# Mutational analysis of a minibinder against a Cytophagales peptidoglycan-binding protein

A binder at this site must cover exposed hydrophobic side chains while accommodating the charges and backbone polar groups around them, which are costly to strip of water. The target is a peptidoglycan-binding protein from Cytophagales, and the binder is a 69-residue minibinder that meets it with two helices. All structures and changes in binding described here are predictions, and none comes from measurement.

Target sequence: MDLESKYKPVLDLARDHVQDLKVEEERDVLKITGKATEENKQRLWDEYKKIDPNMRDGDIIINIESSNYDEVYEVQPGDSLSKIGEKYGVSWKTIYELNKETIDNPDVIFPGQKIQIPKKD

Starting binder sequence: SEEKKELERQIEKIEDRIKALQLQLMAAQERGDKARVKEVMEELIKANHELRAVEEKLKAAEAEEAAQQ

A model of the two together, with the target as the first chain:
């Protein structure tokens, strides 16, 4: 069984929850890098331990940095930061502050734009 | 055989080191120690290569014993 099949549950979680995900296989070691919340980082480690409970197989490296956001949301037609904030239970101001590098005007967002959603208060 | 037993001992020591390195990787990530994370990742790669090399030697020793029986 190849490494991607062996670690499919870990990779599935990573694709759903890890921002800037990079998956590489180098010399029989699967490397997973990116950013996630502490909660999702722990979920990845927990899934890994279900597959290799003694942590001795040596064929995976999980290198996930902590982030201050839970997920990335893709803007849909008709969205506003206010509506997105209501959906996730967070203030639109908090969303804007987290995304200031990519959002110039909080009143102007576009469908297809990816917005980082902060942790729920 | 003595060779097979020594190879099995080497494998166990490397596997113990891998477990320790995985735990150290978790801890370094939890505290945000990026330099330590890089060091541990490099050590894990080395340990994996060492493990595979010894496993190949053990497999060859097992095949040789089977052929002589």
């Amino acid at each position: 069984m190849d490494l991607e099949s062996k670690y499919k549950p870990v990779l599935d979680l990573a694709r759903d929850h890890v921002q800037d995900l990079k998956v590489e296989e180098e010399r029989d070691v699967l490397k997973i890098t990116g950013k996630a919340t502490e909660e999702n980082k722990q979920r990845l480690w927990d899934e890994y331990k279900k597959i290799d409970p003694n942590m001795r197989d040596g064929d995976i490296i999980i290198n996930i940095e902590s982030s201050n956001y839970d997920e990335v949301y893709e803007v849909q037609p008709g969205d506003s930061l206010s509506k997105i904030g209501e959906k996730y239970g967070v203030s639109w101001k908090t969303i804007y502050e987290l995304n200031k590098e990519t959002i110039d005007n909080p009143d102007v967002i576009f469908p297809g734009q990816k917005i980082q959603i902060p942790k729920k208060d | 055989s003595e060779e097979k037993k020594e190879l099995e001992r080497q494998i166990e020591k490397i596997e113990d080191r891998i477990k320790a390195l995985q735990l150290q990787l978790m801890a370094a990530q939890e505290r945000g120690d990026k330099a330590r994370v890089k060091e541990v990742m490099e050590e894990l790669i080395k340990a994996n290569h060492e493990l595979r090399a010894v496993e190949e030697k053990l497999k060859a020793a097992e095949a040789e014993e089977a052929a002589q029986q």

Initially, binder helix 1 lies against target Trp45, Met55 and Arg56, while helix 2 meets target Arg27, Gly58 and Ile61. Each design is made from, and compared with, the best so far, called the incumbent.

## E15K/D16G/L23Y/M26E

The calculation strongly disfavors E15K/D16G/L23Y/M26E, and no reliable complex emerges. In the incumbent, binder Glu15 and Asp16 form salt bridges with target Arg56, while binder Leu23 and Met26 cover target Met55 and Trp45, respectively. Removing both acids and placing a charge beside the tryptophan are plausible, but inseparable, causes.

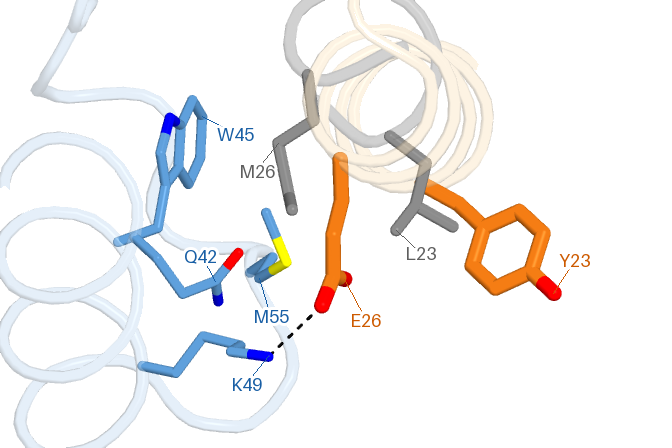
M26E and L23Y are shown near target Trp45 and Met55, with old side chains gray, new ones orange and target residues blue. These views use one predicted model apiece and draw its polar contacts as dashes; the description keeps to bonds found in a majority of the models.

## K19V/M26L/L44M/N48I

Predicted affinity is much lower for K19V/M26L/L44M/N48I, which the model cannot place with confidence. All four positions originally touch the target. In particular, binder Asn48 hydrogen-bonds to the backbone of target Gly58, as an isoleucine side chain cannot, although altered packing elsewhere may matter as much.

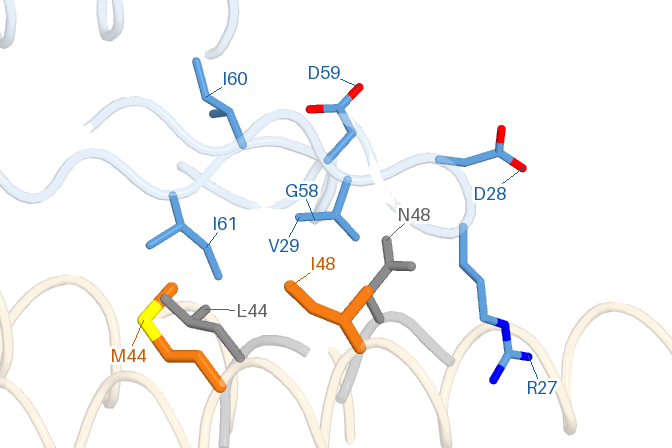
N48I and L44M are shown with target Val29, Gly58 and Ile61.

## Q22K/L44M

Q22K/L44M scores far below the incumbent and has no dependable binding geometry. Binder Gln22 ordinarily rests against target Tyr48 and Met55 and hydrogen-bonds to the backbone of target Ile60. A charged lysine may suit this setting poorly, or replacing binder Leu44 may disturb the fit against target Ile61.

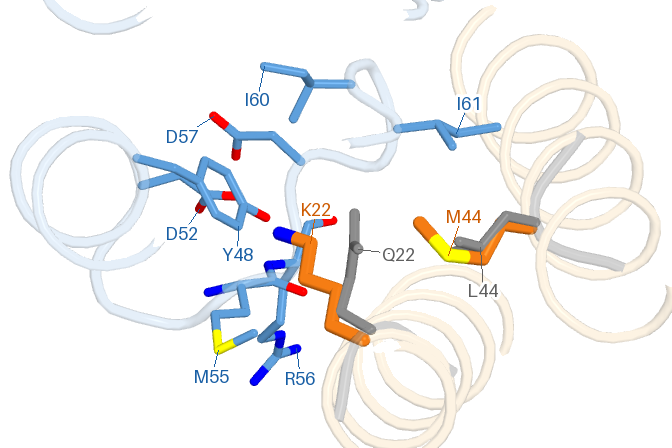
Q22K and L44M, superimposed on the earlier pose, are shown with target Tyr48, Met55, Ile60 and Ile61.

## K19M

K19M leaves predicted affinity essentially unchanged and is not kept. On helix 1, methionine preserves the packing and backbone hydrogen bond with target Met55 but gives up contact with target Arg56. The lysine's charge therefore appears dispensable.

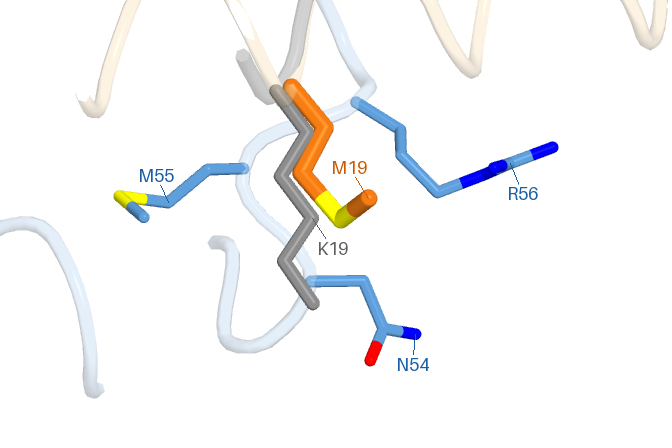
K19M is shown beside target Asn54, Met55 and Arg56.

## I45D

I45D scores about level with the incumbent, which stays. Like the isoleucine, this helix 2 aspartate touches target Ile61, and it adds a salt bridge to target Lys31. That gain may be offset by lost hydrogen bonds from binder Lys19 and Asn48 to the target backbone.

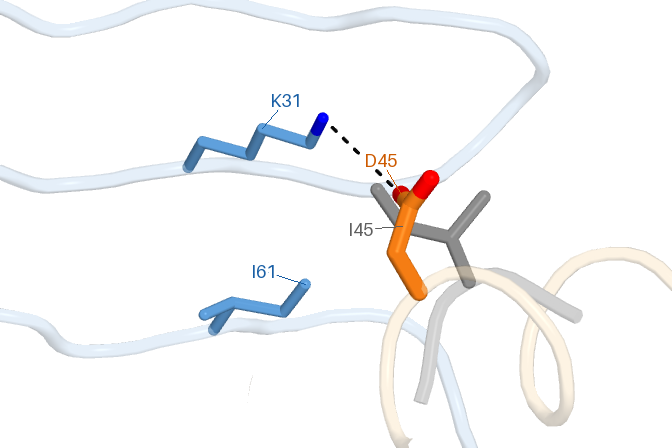
I45D is shown with target Lys31 and Ile61.

## E15P/Q22R/L51F/R52L

By the model, E15P/Q22R/L51F/R52L is less likely to bind. Binder Arg22 gains hydrogen bonds to target Tyr48 and nearby backbone, but binder Pro15 loses the salt bridge to target Arg56 and may distort helix 1. Binder Leu52 trades a hydrogen bond to the backbone of target Asp57 for contact with target Asp28, and binder Phe51 finds no lasting partner. The added bonds apparently do not compensate.

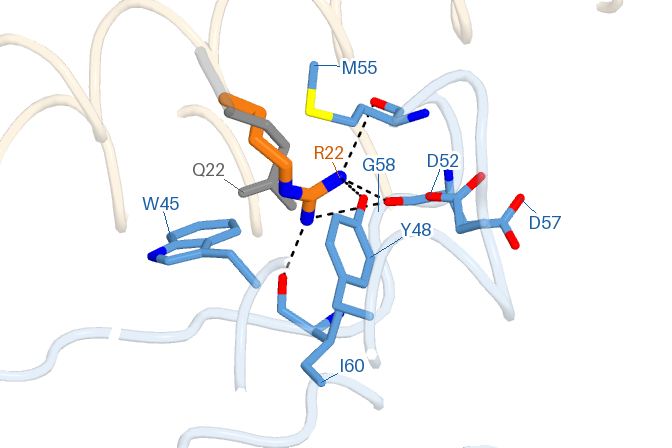
Q22R is shown among target Trp45, Tyr48, Met55, Asp57 and Ile60.

## H49W

The calculation is indifferent to H49W, so the starting design remains the incumbent. Both rings lie against target Arg27 from helix 2, suggesting that extra aromatic surface adds little here.

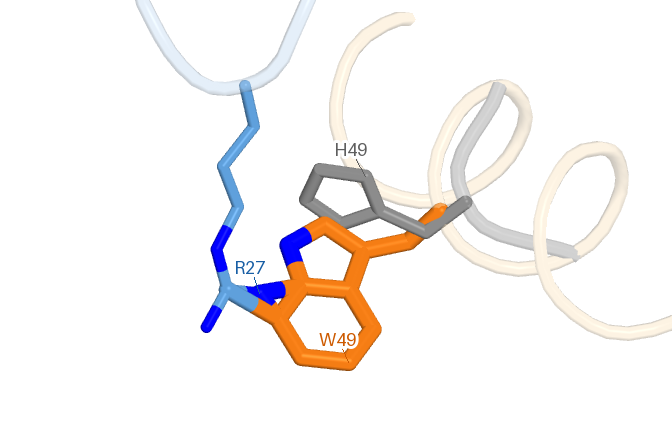
H49W is shown beside target Arg27.

## E15D/Q29F

E15D/Q29F is greatly inferior by the score. The binder adopts a different pose, with its Asp15 pairing with target Lys83 and its Phe29 touching target Phe110. Phenylalanine cannot reproduce the hydrogen bonds from binder Gln29 to target Trp45 and the Ile62 backbone, and the shorter acid may reach target Arg56 less easily. Either could unsettle the original arrangement.

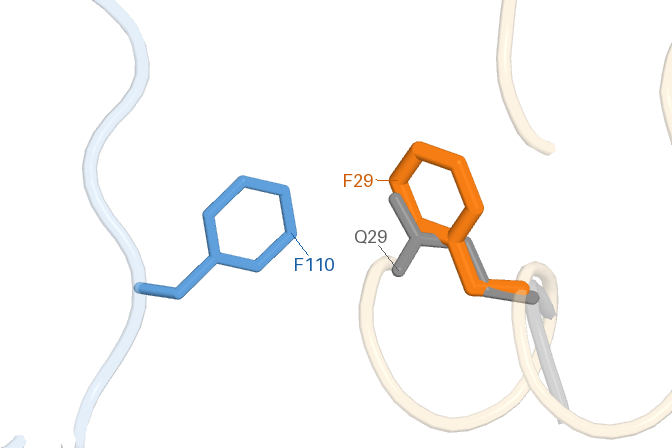
Q29F is shown near target Phe110, with the old binder superimposed on the new pose.

## K46E

Predicted affinity is higher with K46E, and this design becomes the incumbent. Binder Lys46, on helix 2, has no persistent partner, whereas glutamate forms a salt bridge with target Arg27, which binder Ile45 now also touches. Charge complementarity probably outweighs the lost hydrogen bond between binder Asn48 and target Gly58.

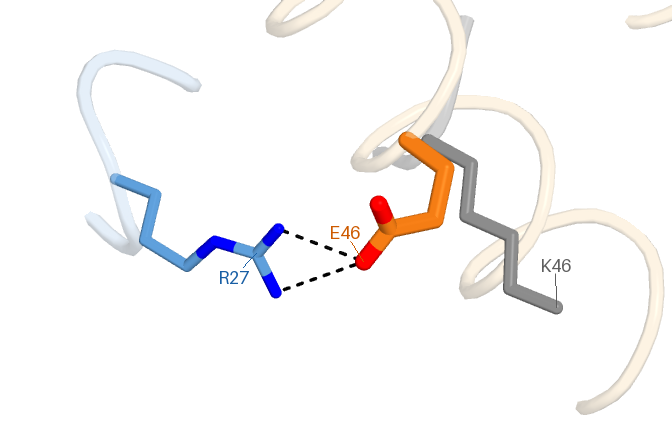
K46E is shown with target Arg27.

## E12D/E15Y/I18L/I45D

E12D/E15Y/I18L/I45D is much less likely to bind, by the model, which finds no convincing pose. Tyrosine removes the charge that binder Glu15 offers target Arg56, and leucine reshapes the adjacent packing. Binder Ile45 by now touches target Glu26, which might repel an aspartate. No single mutation can be blamed.

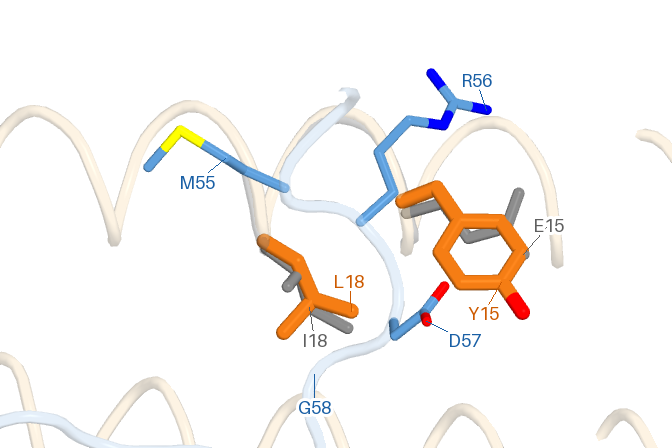
E15Y and I18L, overlaid on the earlier pose, are shown near target Arg56 and Gly58.

## E15Q/I18W/M26Y/H49W

The score falls far below the incumbent's with E15Q/I18W/M26Y/H49W. Binder Gln15 offers target Arg56 a hydrogen bond in place of a salt bridge. The new aromatic residues keep the main packing partners, yet binder Leu25 leaves target Trp45 and binder Ile45 leaves target Arg27. Since H49W alone is neutral in the starting design, lost charge and added bulk on helix 1 are likelier causes.

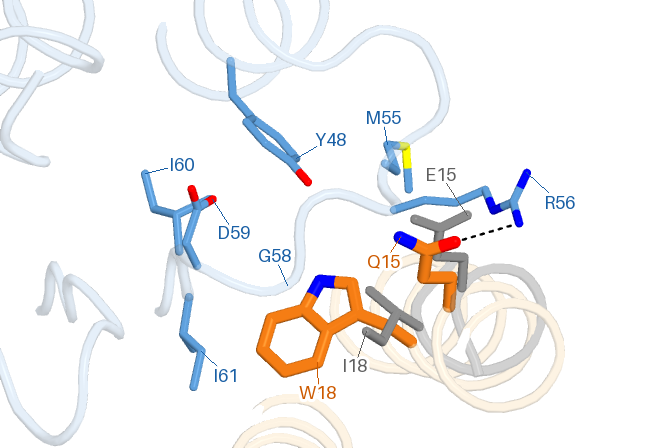
I18W and E15Q are shown with target Met55, Arg56 and Gly58.

## M41S/I45Q

M41S/I45Q is disfavored by the calculation. Binder Ser41 only grazes target Ile61 and Asn63, which the methionine covers, and binder Gln45 retains target Ile61 but loses target Glu26 and Arg27. The salt bridge from binder Glu46 also disappears, suggesting that packing along helix 2 supports that ion pair.

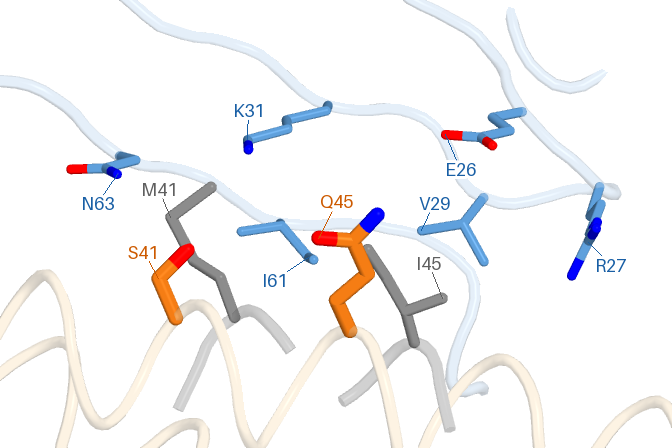
I45Q and M41S are shown with target Glu26, Arg27, Ile61 and Asn63.

## E2S/E12D/K13G/H49D

E2S/E12D/K13G/H49D scores above the incumbent, and all four mutations are carried forward. Binder Asp12 forms a salt bridge with target Arg56, which the glutamate scarcely contacts. Binder Asp49 replaces histidine's hydrogen bond to target Arg27 with another salt bridge. Binder positions 2 and 13 make no stable target contact, so the new ion pairs are the probable, though unisolated, explanation.

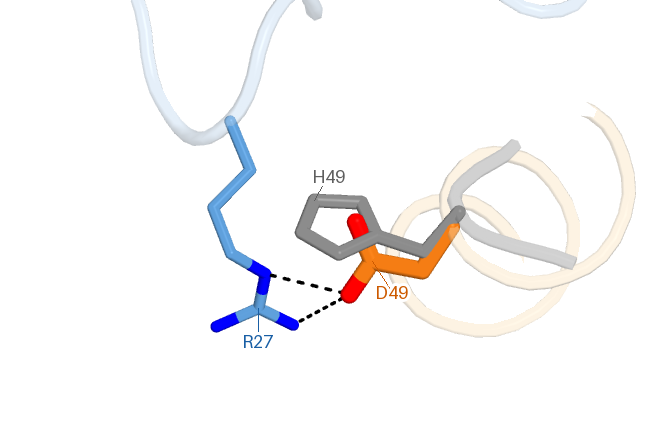
H49D is shown beside target Arg27.

## Q29I/M41E

The calculation favors Q29I/M41E, which becomes the incumbent. Binder Ile29 gives up glutamine's hydrogen bonds and rests against target Asn63. Binder Glu41 retains methionine's contact with target Ile61 while adding a salt bridge to target Lys31 and a hydrogen bond to target Asn63. Glutamate seems long enough to supply both packing and charge, but either mutation could drive the gain.

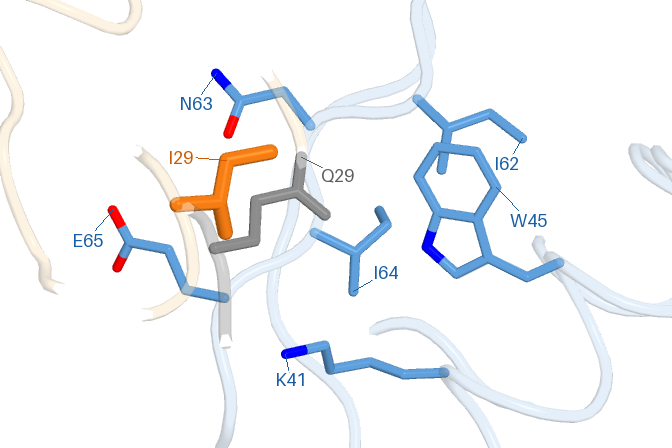
Q29I is shown with target Trp45, Ile62 and Asn63.

## D12A/K19V/L23F/A61V

Predicted affinity hardly moves with D12A/K19V/L23F/A61V, and the incumbent stands. Binder Ala12 loses the salt bridge to target Arg56 but hydrogen-bonds to it through its own backbone. Binder Val19 shifts from target Met55 to Arg56, binder Phe23 still covers target Met55, and binder Val61 stays off the interface. These positions may be tolerant, or their effects may cancel.

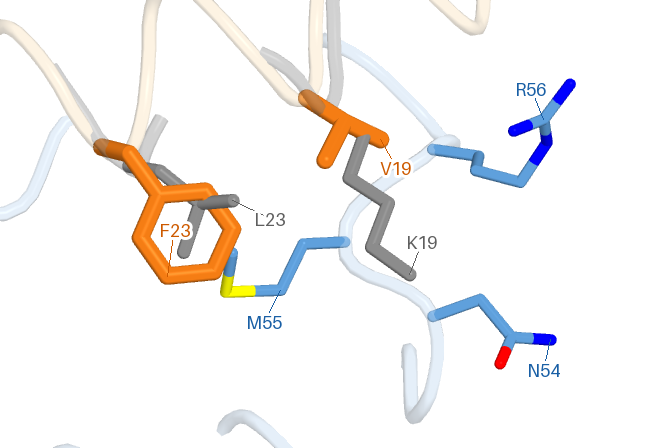
K19V and L23F are shown with target Asn54, Met55 and Arg56.

## I18Q

I18Q is inferior by the score and is discarded. On helix 1, isoleucine contacts target Arg56 and Gly58, whereas glutamine keeps only the glycine. Binder Asn48 also loses its packing there, although binder Lys19 regains its backbone hydrogen bond. A hydrophobic side chain appears to fit this target loop better than an amide.

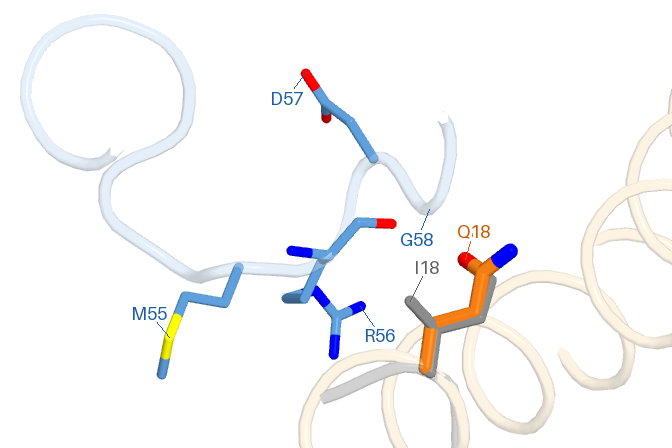
I18Q is shown beside target Arg56 and Gly58.

## The resulting design and the preferences of the site

The best design overall carries E2S/E12D/K13G/Q29I/M41E/K46E/H49D. It scores far above the starting binder, and its interface is predicted with confidence.

Final sequence: SSEKKELERQIDGIEDRIKALQLQLMAAIERGDKARVKEVEEELIEANDELRAVEEKLKAAEAEEAAQQ

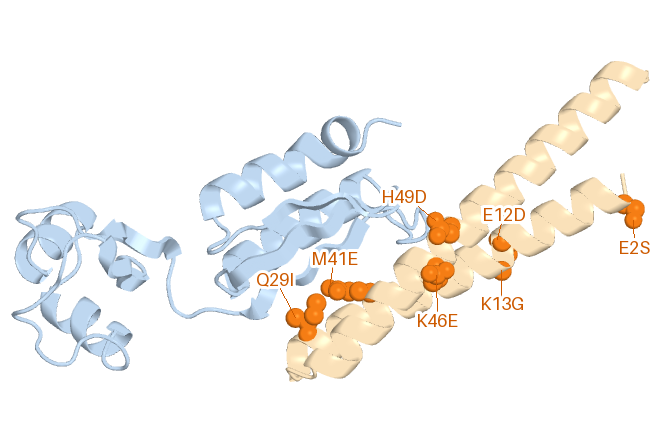
The final complex is shown with the target pale blue, the binder pale orange and side chains that differ from the start as orange spheres.

The predictions favor acidic side chains facing the target's basic residues: binder positions 12, 15 and 16 around target Arg56, positions 46 and 49 at target Arg27, and position 41 at target Lys31. Only the benefit of binder Glu46 is isolated, and the acid at position 12 appears replaceable.

Between these charges, the favored binder keeps hydrophobic packing, with its Ile18 on target Arg56 and Gly58, its Leu23 on target Met55, its Met26 on target Trp45, and its Leu44 and Ile45 on target Ile61. The amides of binder Gln22 and Asn48 hydrogen-bond to the target backbone. Binder position 19 tolerates methionine, and position 29 accepts isoleucine alongside Glu41.

The calculations argue directly against glutamine at binder position 18. From combined mutations only, they also caution against replacing binder Glu15 or Met26, placing a positive charge at position 22, introducing aromatic bulk at positions 18 or 29, and thinning the packing at positions 41 and 45.